The target is a PQQ-binding-like beta-propeller repeat protein from Streptomycetaceae.

Target sequence: MYAGAVHHGHGLQPGGAYVVRRSANGAVRWQHRSDHPVTALETDGDTVYAACNSGALTALDAGDGTVRWHTDLAVDGAPTAALSLAVTPRGRLLVGAVDGRVLECAL

Starting nanobody, numbered sequentially along the chain: EVQLVESGGGLVQPGGSLTLSCAASGFTFSTHGMAWYRQAPGKKRELVAFIKDDGSTYYMDSVKGRFTISRDNAKNSVYLQMNSLRAEDTAVYYCAANPVNSPPDSWGQGTLVTVSS

Here is the predicted structure of the unmutated complex.
């Protein structure tokens, strides 16, 4: 079970957030700290994709929470951020950006 | 053809320092995010540090305050200054490049860092 949280002041840096994986009984399996609020989460079972209001998109290993990769989102050269994420059946990541555009990230 | 060539790895004692360099060619360096990854034996490759084209940075928690990523767009190079090294920092370190909206699309062959008494 994966939960991304917009948690201000929860023992992280001010304005920080985290992505947490919990077991079925609620025990924390891992936690990844983020410097900025998490605005969207999605998973394909092997990777957890976390987007922040900063425009960051981070891919976490679903098993241990290590960062597999990190990127910045942009439309036509201008920075943007994700409001929504979806993994397609073919293994692509669709990004609904704050400017109303839909981006596709190769995985 | 894209090339990323890491250098600067070696054997260092705990508490020591080391600077890694990555020379890049074959793409427009100034418009790519650049990163250092590492892979220790028996472990998955993990992001260590990332630097945007505008110089803003991201670090994994365990290296914050000890490692500094930087870039020199005039030399098409990215660097990783590693201070206060620990045994758990032992790994092959890889330079990587990625455009926006994308995972890394280019990798170096790696440089070994060994932290040992």
């Amino acid at each position: 079970m994966y939960a991304g949280a917009v948690h201000h002041g929860h023992g992280l840096q001010p304005g920080g957030a985290y992505v947490v994986r919990r077991s079925a009984n609620g025990a924390v399996r891992w936690q990844h700290r983020s410097d900025h609020p998490v605005t969207a989460l999605e998973t394909d079972g092997d990777t957890v994709y976390a987007a922040c209001n900063s425009g960051a998109l981070t891919a976490l290993d679903a098993g241990d929470g290590t960062v597999r990769w990190h990127t910045d989102l942009a439309v036509d050269g201008a920075p943007t951020a994700a409001l929504s994420l979806a993994v397609t059946p073919r293994g692509r990541l669709l990004v609904g950006a704050v400017d109303g555009r839909v981006l596709e990230c190769a995985l | 053809e894209v090339q990323l060539v890491e250098s600067g790895g070696g054997l260092v004692q705990p508490g020591g320092s080391l600077t890694l360099s990555c020379a890049a060619s074959g793409f427009t360096f100034s418009t790519h995010g650049m990163a250092w990854y590492r892979q220790a034996p028996g472990k998955k490759r993990e992001l260590v540090a990332f630097i945007k084209d505008d110089g803003s940075t991201y670090y994994m928690d365990s290296v914050k305050g000890r490692f500094t990523i930087s870039r020199d767009n005039a030399k098409n190079s990215v660097y990783l200054q590693m201070n206060s090294l620990r045994a758990e920092d032992t790994a092959v370190y890889y330079c990587a490049a990625n455009p926006v909206n994308s995972p890394p699309d280019s990798w170096g062959q790696g440089t070994l860092v060994t932290v040992s008494s």

Every structure here is modeled, so read each effect on binding as a prediction rather than a measurement.

The first mutant makes two swaps, Y58L and V100I, in the starting design, our initial baseline. The binder's Tyr58, in CDR2, rests against the target's His70, while its Val100, in CDR3, meets the target's Ala74. Under this pair, interaction with the target is predicted to be strongly disfavored. No reliable bound arrangement emerges, and either swap could be responsible. The baseline stays.

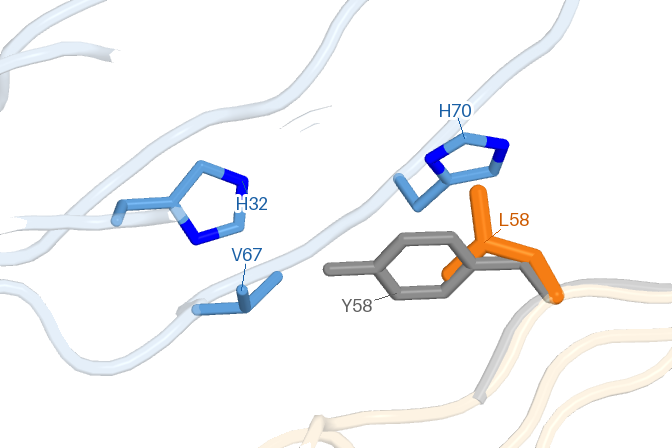
Y58L is overlaid on the baseline pose, with the old side chain in gray, the new one in orange, and target His32, Val67 and His70 in blue. Each close-up shows one of several predicted models, with close polar atoms joined by dashes; the description keeps to bonds found in a majority of the models.

Next come K52S and S102R. Lys52 in CDR2 lies against target Asp72, and Ser102 in CDR3 makes a backbone hydrogen bond to target Thr71. Together, the swaps are expected to weaken the complex severely, and the pair is dropped. With no dependable structure, the effect of shortening one side chain cannot be separated from that of enlarging the other.

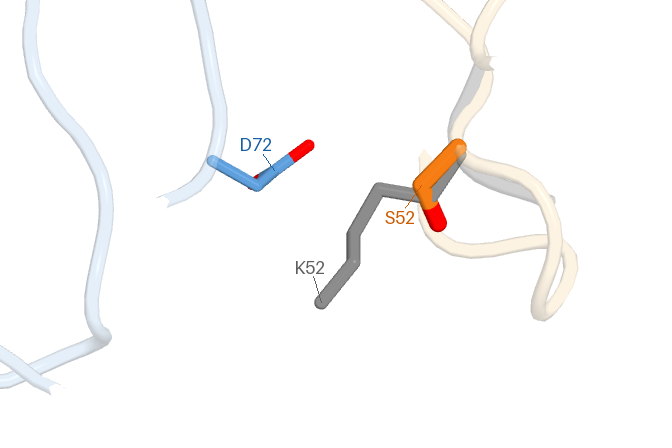
K52S is overlaid on the baseline pose beside target Asp72.

Another mutant combines K52A with P103M. It trims the lysine beside target Asp72 and replaces a CDR3 proline that sits against target Trp69 and Ala106. With these swaps, the binder's predicted hold loosens sharply, and it finds no clear placement. Trading a rigid ring for flexible methionine could unsettle the loop, though the alanine may also contribute.

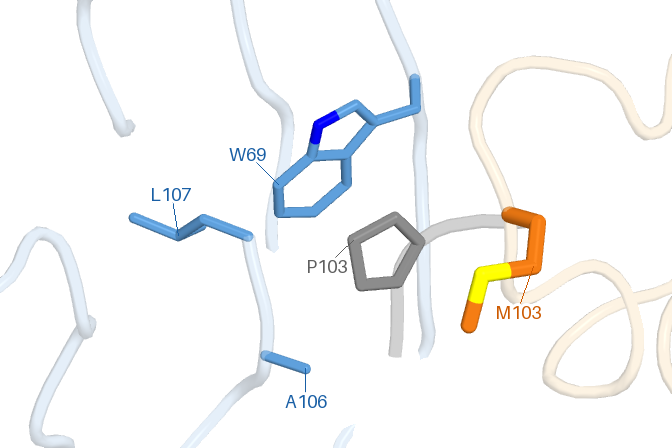
P103M is overlaid on the baseline pose near target Trp69, Ala106 and Leu107.

Y58T and N98Q change the binder's tyrosine on target His70 and a CDR3 asparagine that hydrogen-bonds to target Thr71. What this pair does to modeled binding is strengthen it, and the mutant becomes the baseline.

The smaller Thr58 still touches target His70, and Gln98 now hydrogen-bonds to that histidine's backbone. The binder's Pro99 gives up a backbone hydrogen bond to target Thr71. Glutamine's extra carbon may help its amide reach a better partner, and compact, polar threonine may suit the histidine, but neither swap can take the credit alone.

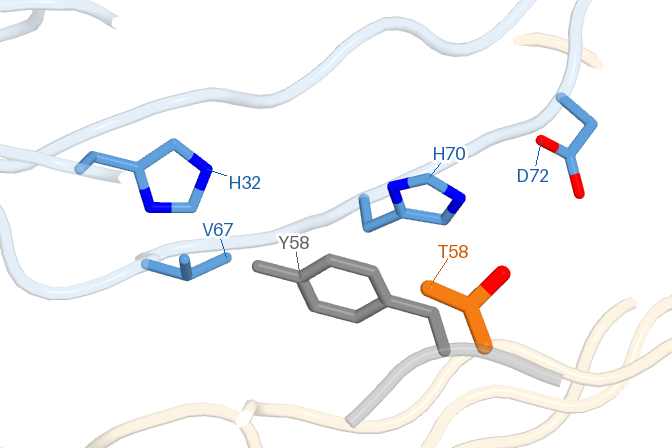
Y58T is shown with target His32, Val67, His70 and Asp72.

On this new baseline, N101Y replaces a CDR3 asparagine that nestles against target Leu73 and hydrogen-bonds to the backbone of target Ala74. In terms of predicted binding, N101Y makes the binder far inferior to the baseline. There are no trustworthy new contacts to inspect, but a large aromatic ring probably cannot reproduce the short amide's bond in the same space.

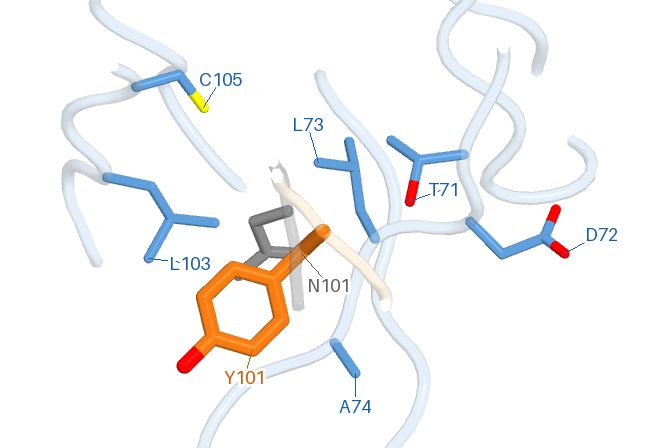
N101Y appears among target Thr71, Asp72, Leu73 and Ala74.

P104V alters the binder's Pro104, which leans on target Trp69. Under this swap, the computed interaction is heavily disfavored, with no convincing docked structure. Valine is also small and nonpolar, so those properties seem insufficient. Proline restricts the backbone and often sits well against aromatic rings, and either feature could matter here.

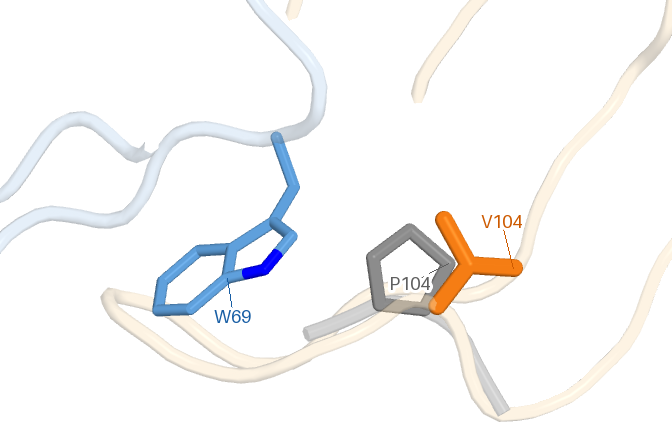
P104V is overlaid on the baseline pose next to target Trp69.

S56T and T58I both fall in CDR2, where Ser56 only grazes target Asp72 and Thr58 contacts target His70. This combination is expected to weaken the complex, so the baseline stands.

Ile58 keeps the histidine contact, while Thr56 has no consistent partner. Elsewhere, the binder's Pro99 regains its bond to target Thr71, but its Lys44 loses packing against target Asp61 and its Lys64 loses a salt bridge to target Asp35. These scattered changes suggest a shift in how the binder sits, perhaps from the missing hydroxyl at 58 or the added methyl at 56.

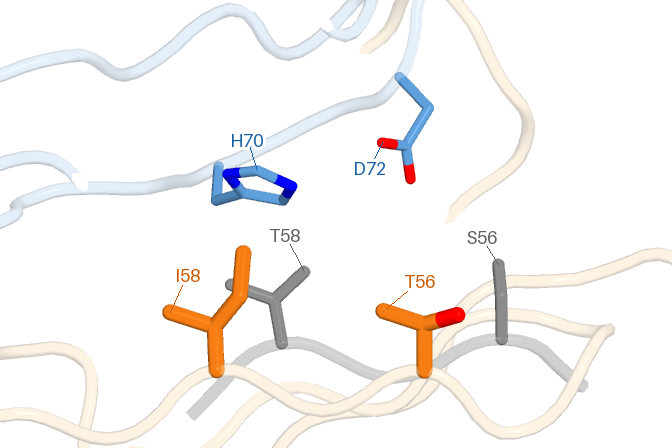
T58I and S56T are shown with target His70 and Asp72.

P103F puts phenylalanine in place of the binder proline that touches target Trp69 and Ala106. With P103F, the modeled grip loosens greatly, leaving no well-defined complex. Because this swap comes alone, it points to position 103 itself, where a compact ring and constrained backbone seem to matter more than extra hydrophobic surface.

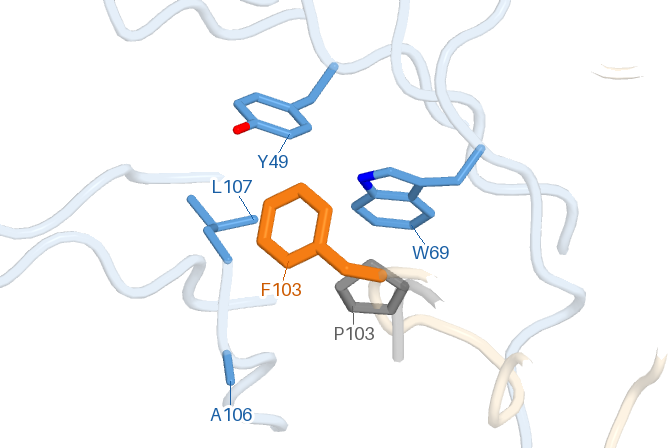
P103F is overlaid on the baseline pose near target Tyr49, Trp69, Ala106 and Leu107.

N101V and P104M change two CDR3 contacts at once, the asparagine at target Leu73 and Ala74 and the proline at target Trp69. Their predicted effect on binding is to weaken it drastically, and the binder's position becomes uncertain. Valine has no side-chain hydrogen bond to offer and methionine lacks proline's rigidity, so either loss might be enough.

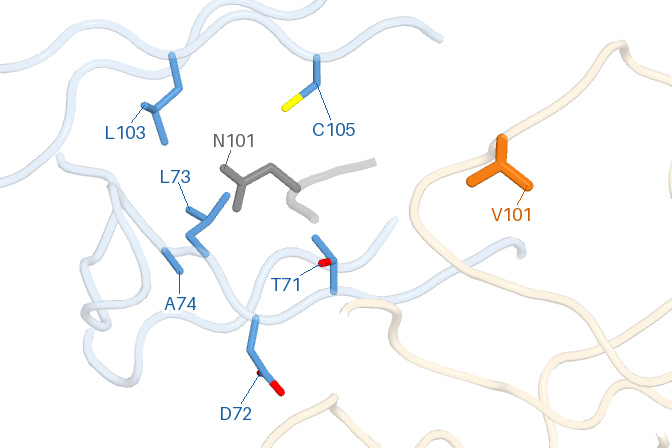
N101V is overlaid on the baseline pose among target Thr71, Asp72, Leu73 and Ala74.

S102K replaces the binder's Ser102, which in the current baseline just brushes target Trp69 and Thr71. As a partner for the target, this mutant is predicted to be far inferior to the baseline, and it yields no credible bound structure. The serine's light contacts do not explain so large an effect. Possibly this part of the loop cannot accommodate a long, positively charged side chain.

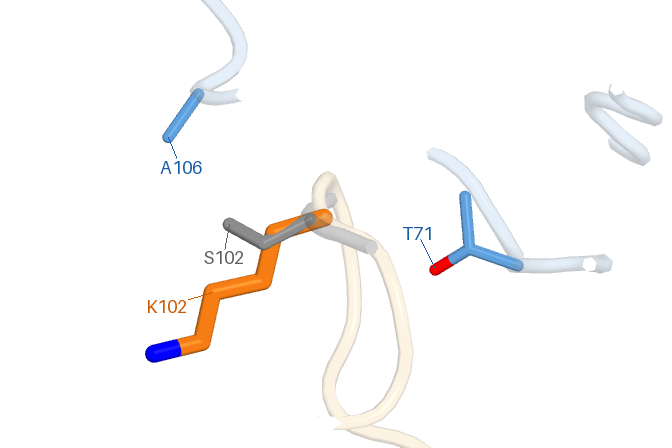
S102K is shown near target Thr71 and Ala106.

N101P returns to the binder asparagine that meets target Leu73 and bonds to the backbone of target Ala74. Under N101P, interaction is predicted to be strongly disfavored, again without a settled binding mode. Proline removes both the side-chain amide and the backbone NH. Since tyrosine also fares poorly alone, loss of the amide is the simplest shared explanation.

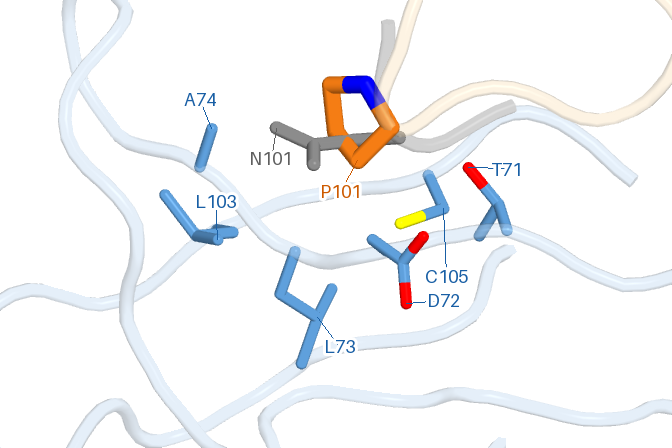
N101P appears with target Thr71, Asp72, Leu73 and Ala74.

P104I offers target Trp69 an isoleucine in place of the proline it touches. The swap is expected to weaken the complex greatly, and no new contacts can be assigned with confidence. Isoleucine has more nonpolar surface than valine yet meets the same fate, which suggests that the proline's shape is what counts.

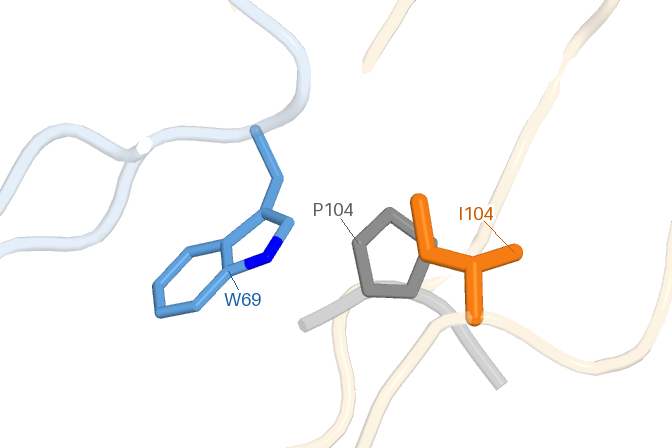
P104I is overlaid on the baseline pose beside target Trp69.

S102R now comes by itself, replacing the binder serine that skims target Trp69 and Thr71. With arginine here, the predicted hold loosens dramatically and the placement is unresolved. This echoes lysine, implicating length, positive charge or both. It also means S102R could have been enough to sink the earlier mutant that contained it.

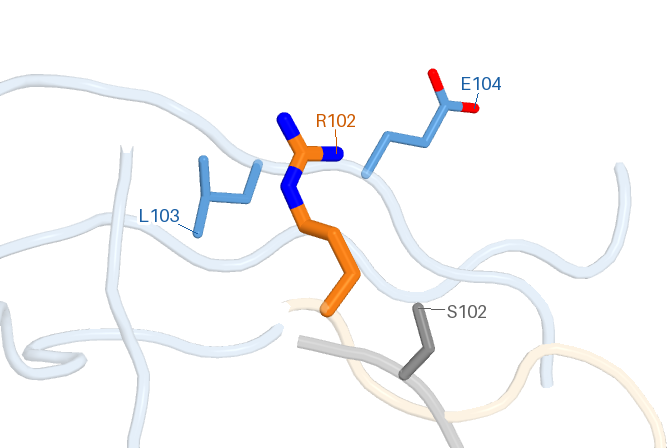
S102R is shown near target Leu103 and Glu104.

K52Y exchanges the CDR2 lysine lying against target Asp72 for tyrosine. What K52Y does to computed binding is weaken it severely, so the baseline still carries only Y58T and N98Q. No reliable complex is available to show why, but a broad, rigid ring may crowd a spot where lysine can bend aside.

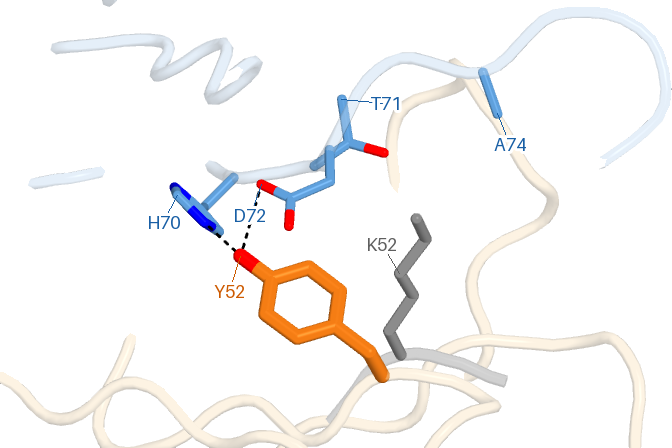
K52Y appears with target His70, Thr71, Asp72 and Ala74.

D54G removes the side chain of Asp54, a CDR2 residue with no lasting target contact. In terms of predicted binding, D54G makes the binder superior to the baseline, and it is carried forward.

Gly54 does not engage the target either, although the binder's Pro103 picks up a contact with target Leu107. The benefit is presumably indirect. Glycine may let CDR2 turn more easily, or it may help to remove a negative charge from the loop facing target Asp72.

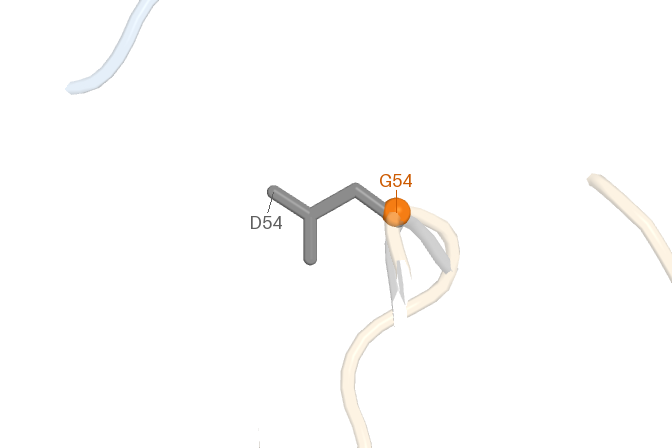
D54G is shown with no target residue close enough to draw.

P104G strips away the binder's proline ring where it meets target Trp69. Under this swap, the modeled interaction is heavily disfavored, and no clear bound arrangement remains. Glycine's poor showing argues that bulk alone does not explain the valine and isoleucine results. More likely, the loop depends on proline's stiffness and its fit against the tryptophan.

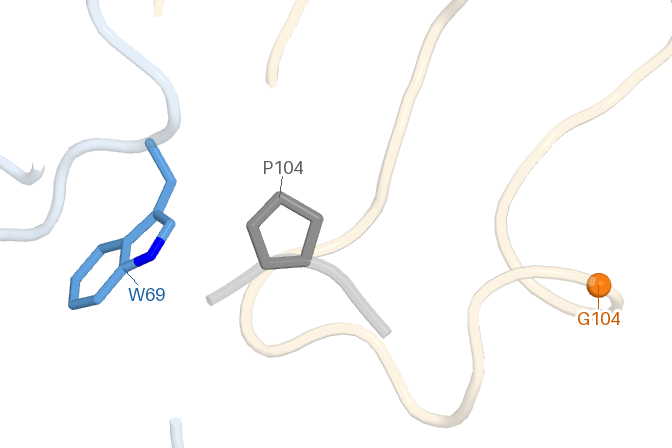
P104G is overlaid on the baseline pose next to target Trp69.

K52S, this time alone, shortens the binder lysine that rests on target Asp72. The swap is expected to strengthen the complex, and it joins the baseline.

Ser52 makes only glancing contact with that aspartate, but hydrogen bonds appear elsewhere: binder Ser56 to target Asp72, binder Thr58 to target His70, and the backbone of binder Asn101 to target Thr71. Packing is lost between binder Lys44 and target Asp64, and between binder Pro103 and target Leu107. A lysine beside an aspartate looks attractive on paper, yet a small residue may let its neighbors form better bonds. That reading fits the tyrosine result and points to S102R as the likely problem in the earlier pair, although the baseline has changed since then.

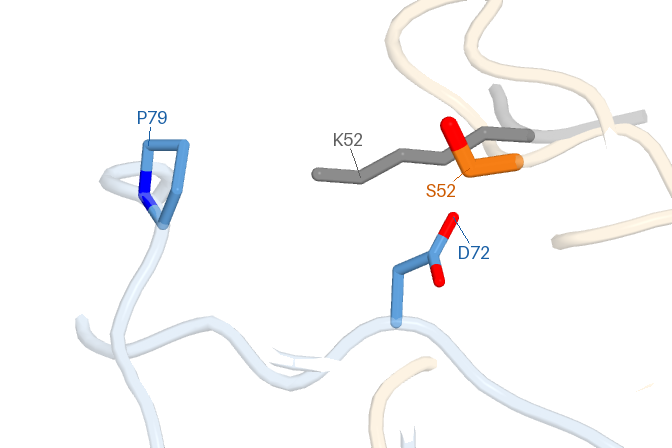
K52S is shown with target Asp72 and Pro79.

The best design overall carries K52S, D54G, Y58T and N98Q. Its interface is modeled with confidence, and it is predicted to bind far better than the start.

Final sequence: EVQLVESGGGLVQPGGSLTLSCAASGFTFSTHGMAWYRQAPGKKRELVAFISDGGSTTYMDSVKGRFTISRDNAKNSVYLQMNSLRAEDTAVYYCAAQPVNSPPDSWGQGTLVTVSS

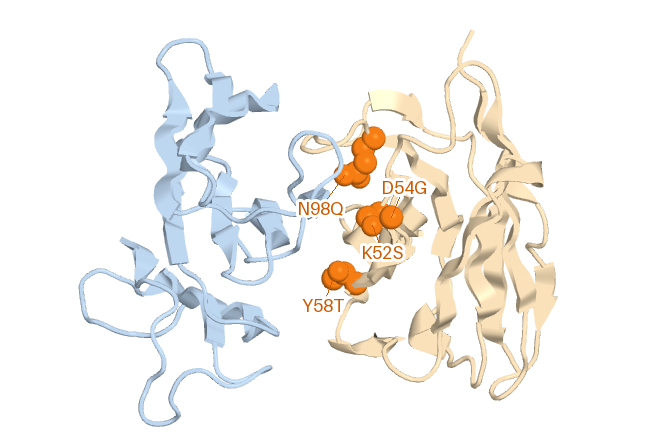
The whole final complex shows the target in pale blue and the binder in pale orange, with side chains that differ from the start as orange spheres.

The predictions favor a binder that meets the target's stretch from Trp69 to Ala74 with compact side chains and well-placed hydrogen bonds. In CDR3, that means Gln98 reaching the backbone of target His70, Asn101 engaging target Thr71, Leu73 and Ala74, a small serine at 102, and prolines at 103 and 104 against target Trp69. In CDR2, they favor serine at 52, glycine at 54, and hydroxyls at 56 and 58 for target Asp72 and His70, with the caveat that 56, 58 and 98 were only changed in pairs.

Several untested positions support this core in the model. The binder's Tyr37, Leu47 and Phe50 lie against target Arg68, Val67 and the His70–Thr71 pair, respectively. Salt bridges link binder Lys44 to target Asp61 and Asp64, binder Asp61 to target Arg33, and binder Lys64 to target Asp35. To preserve predicted binding, avoid a bulky aromatic at binder position 52, a long positive side chain at 102, and the loss of Asn101, Pro103 or Pro104.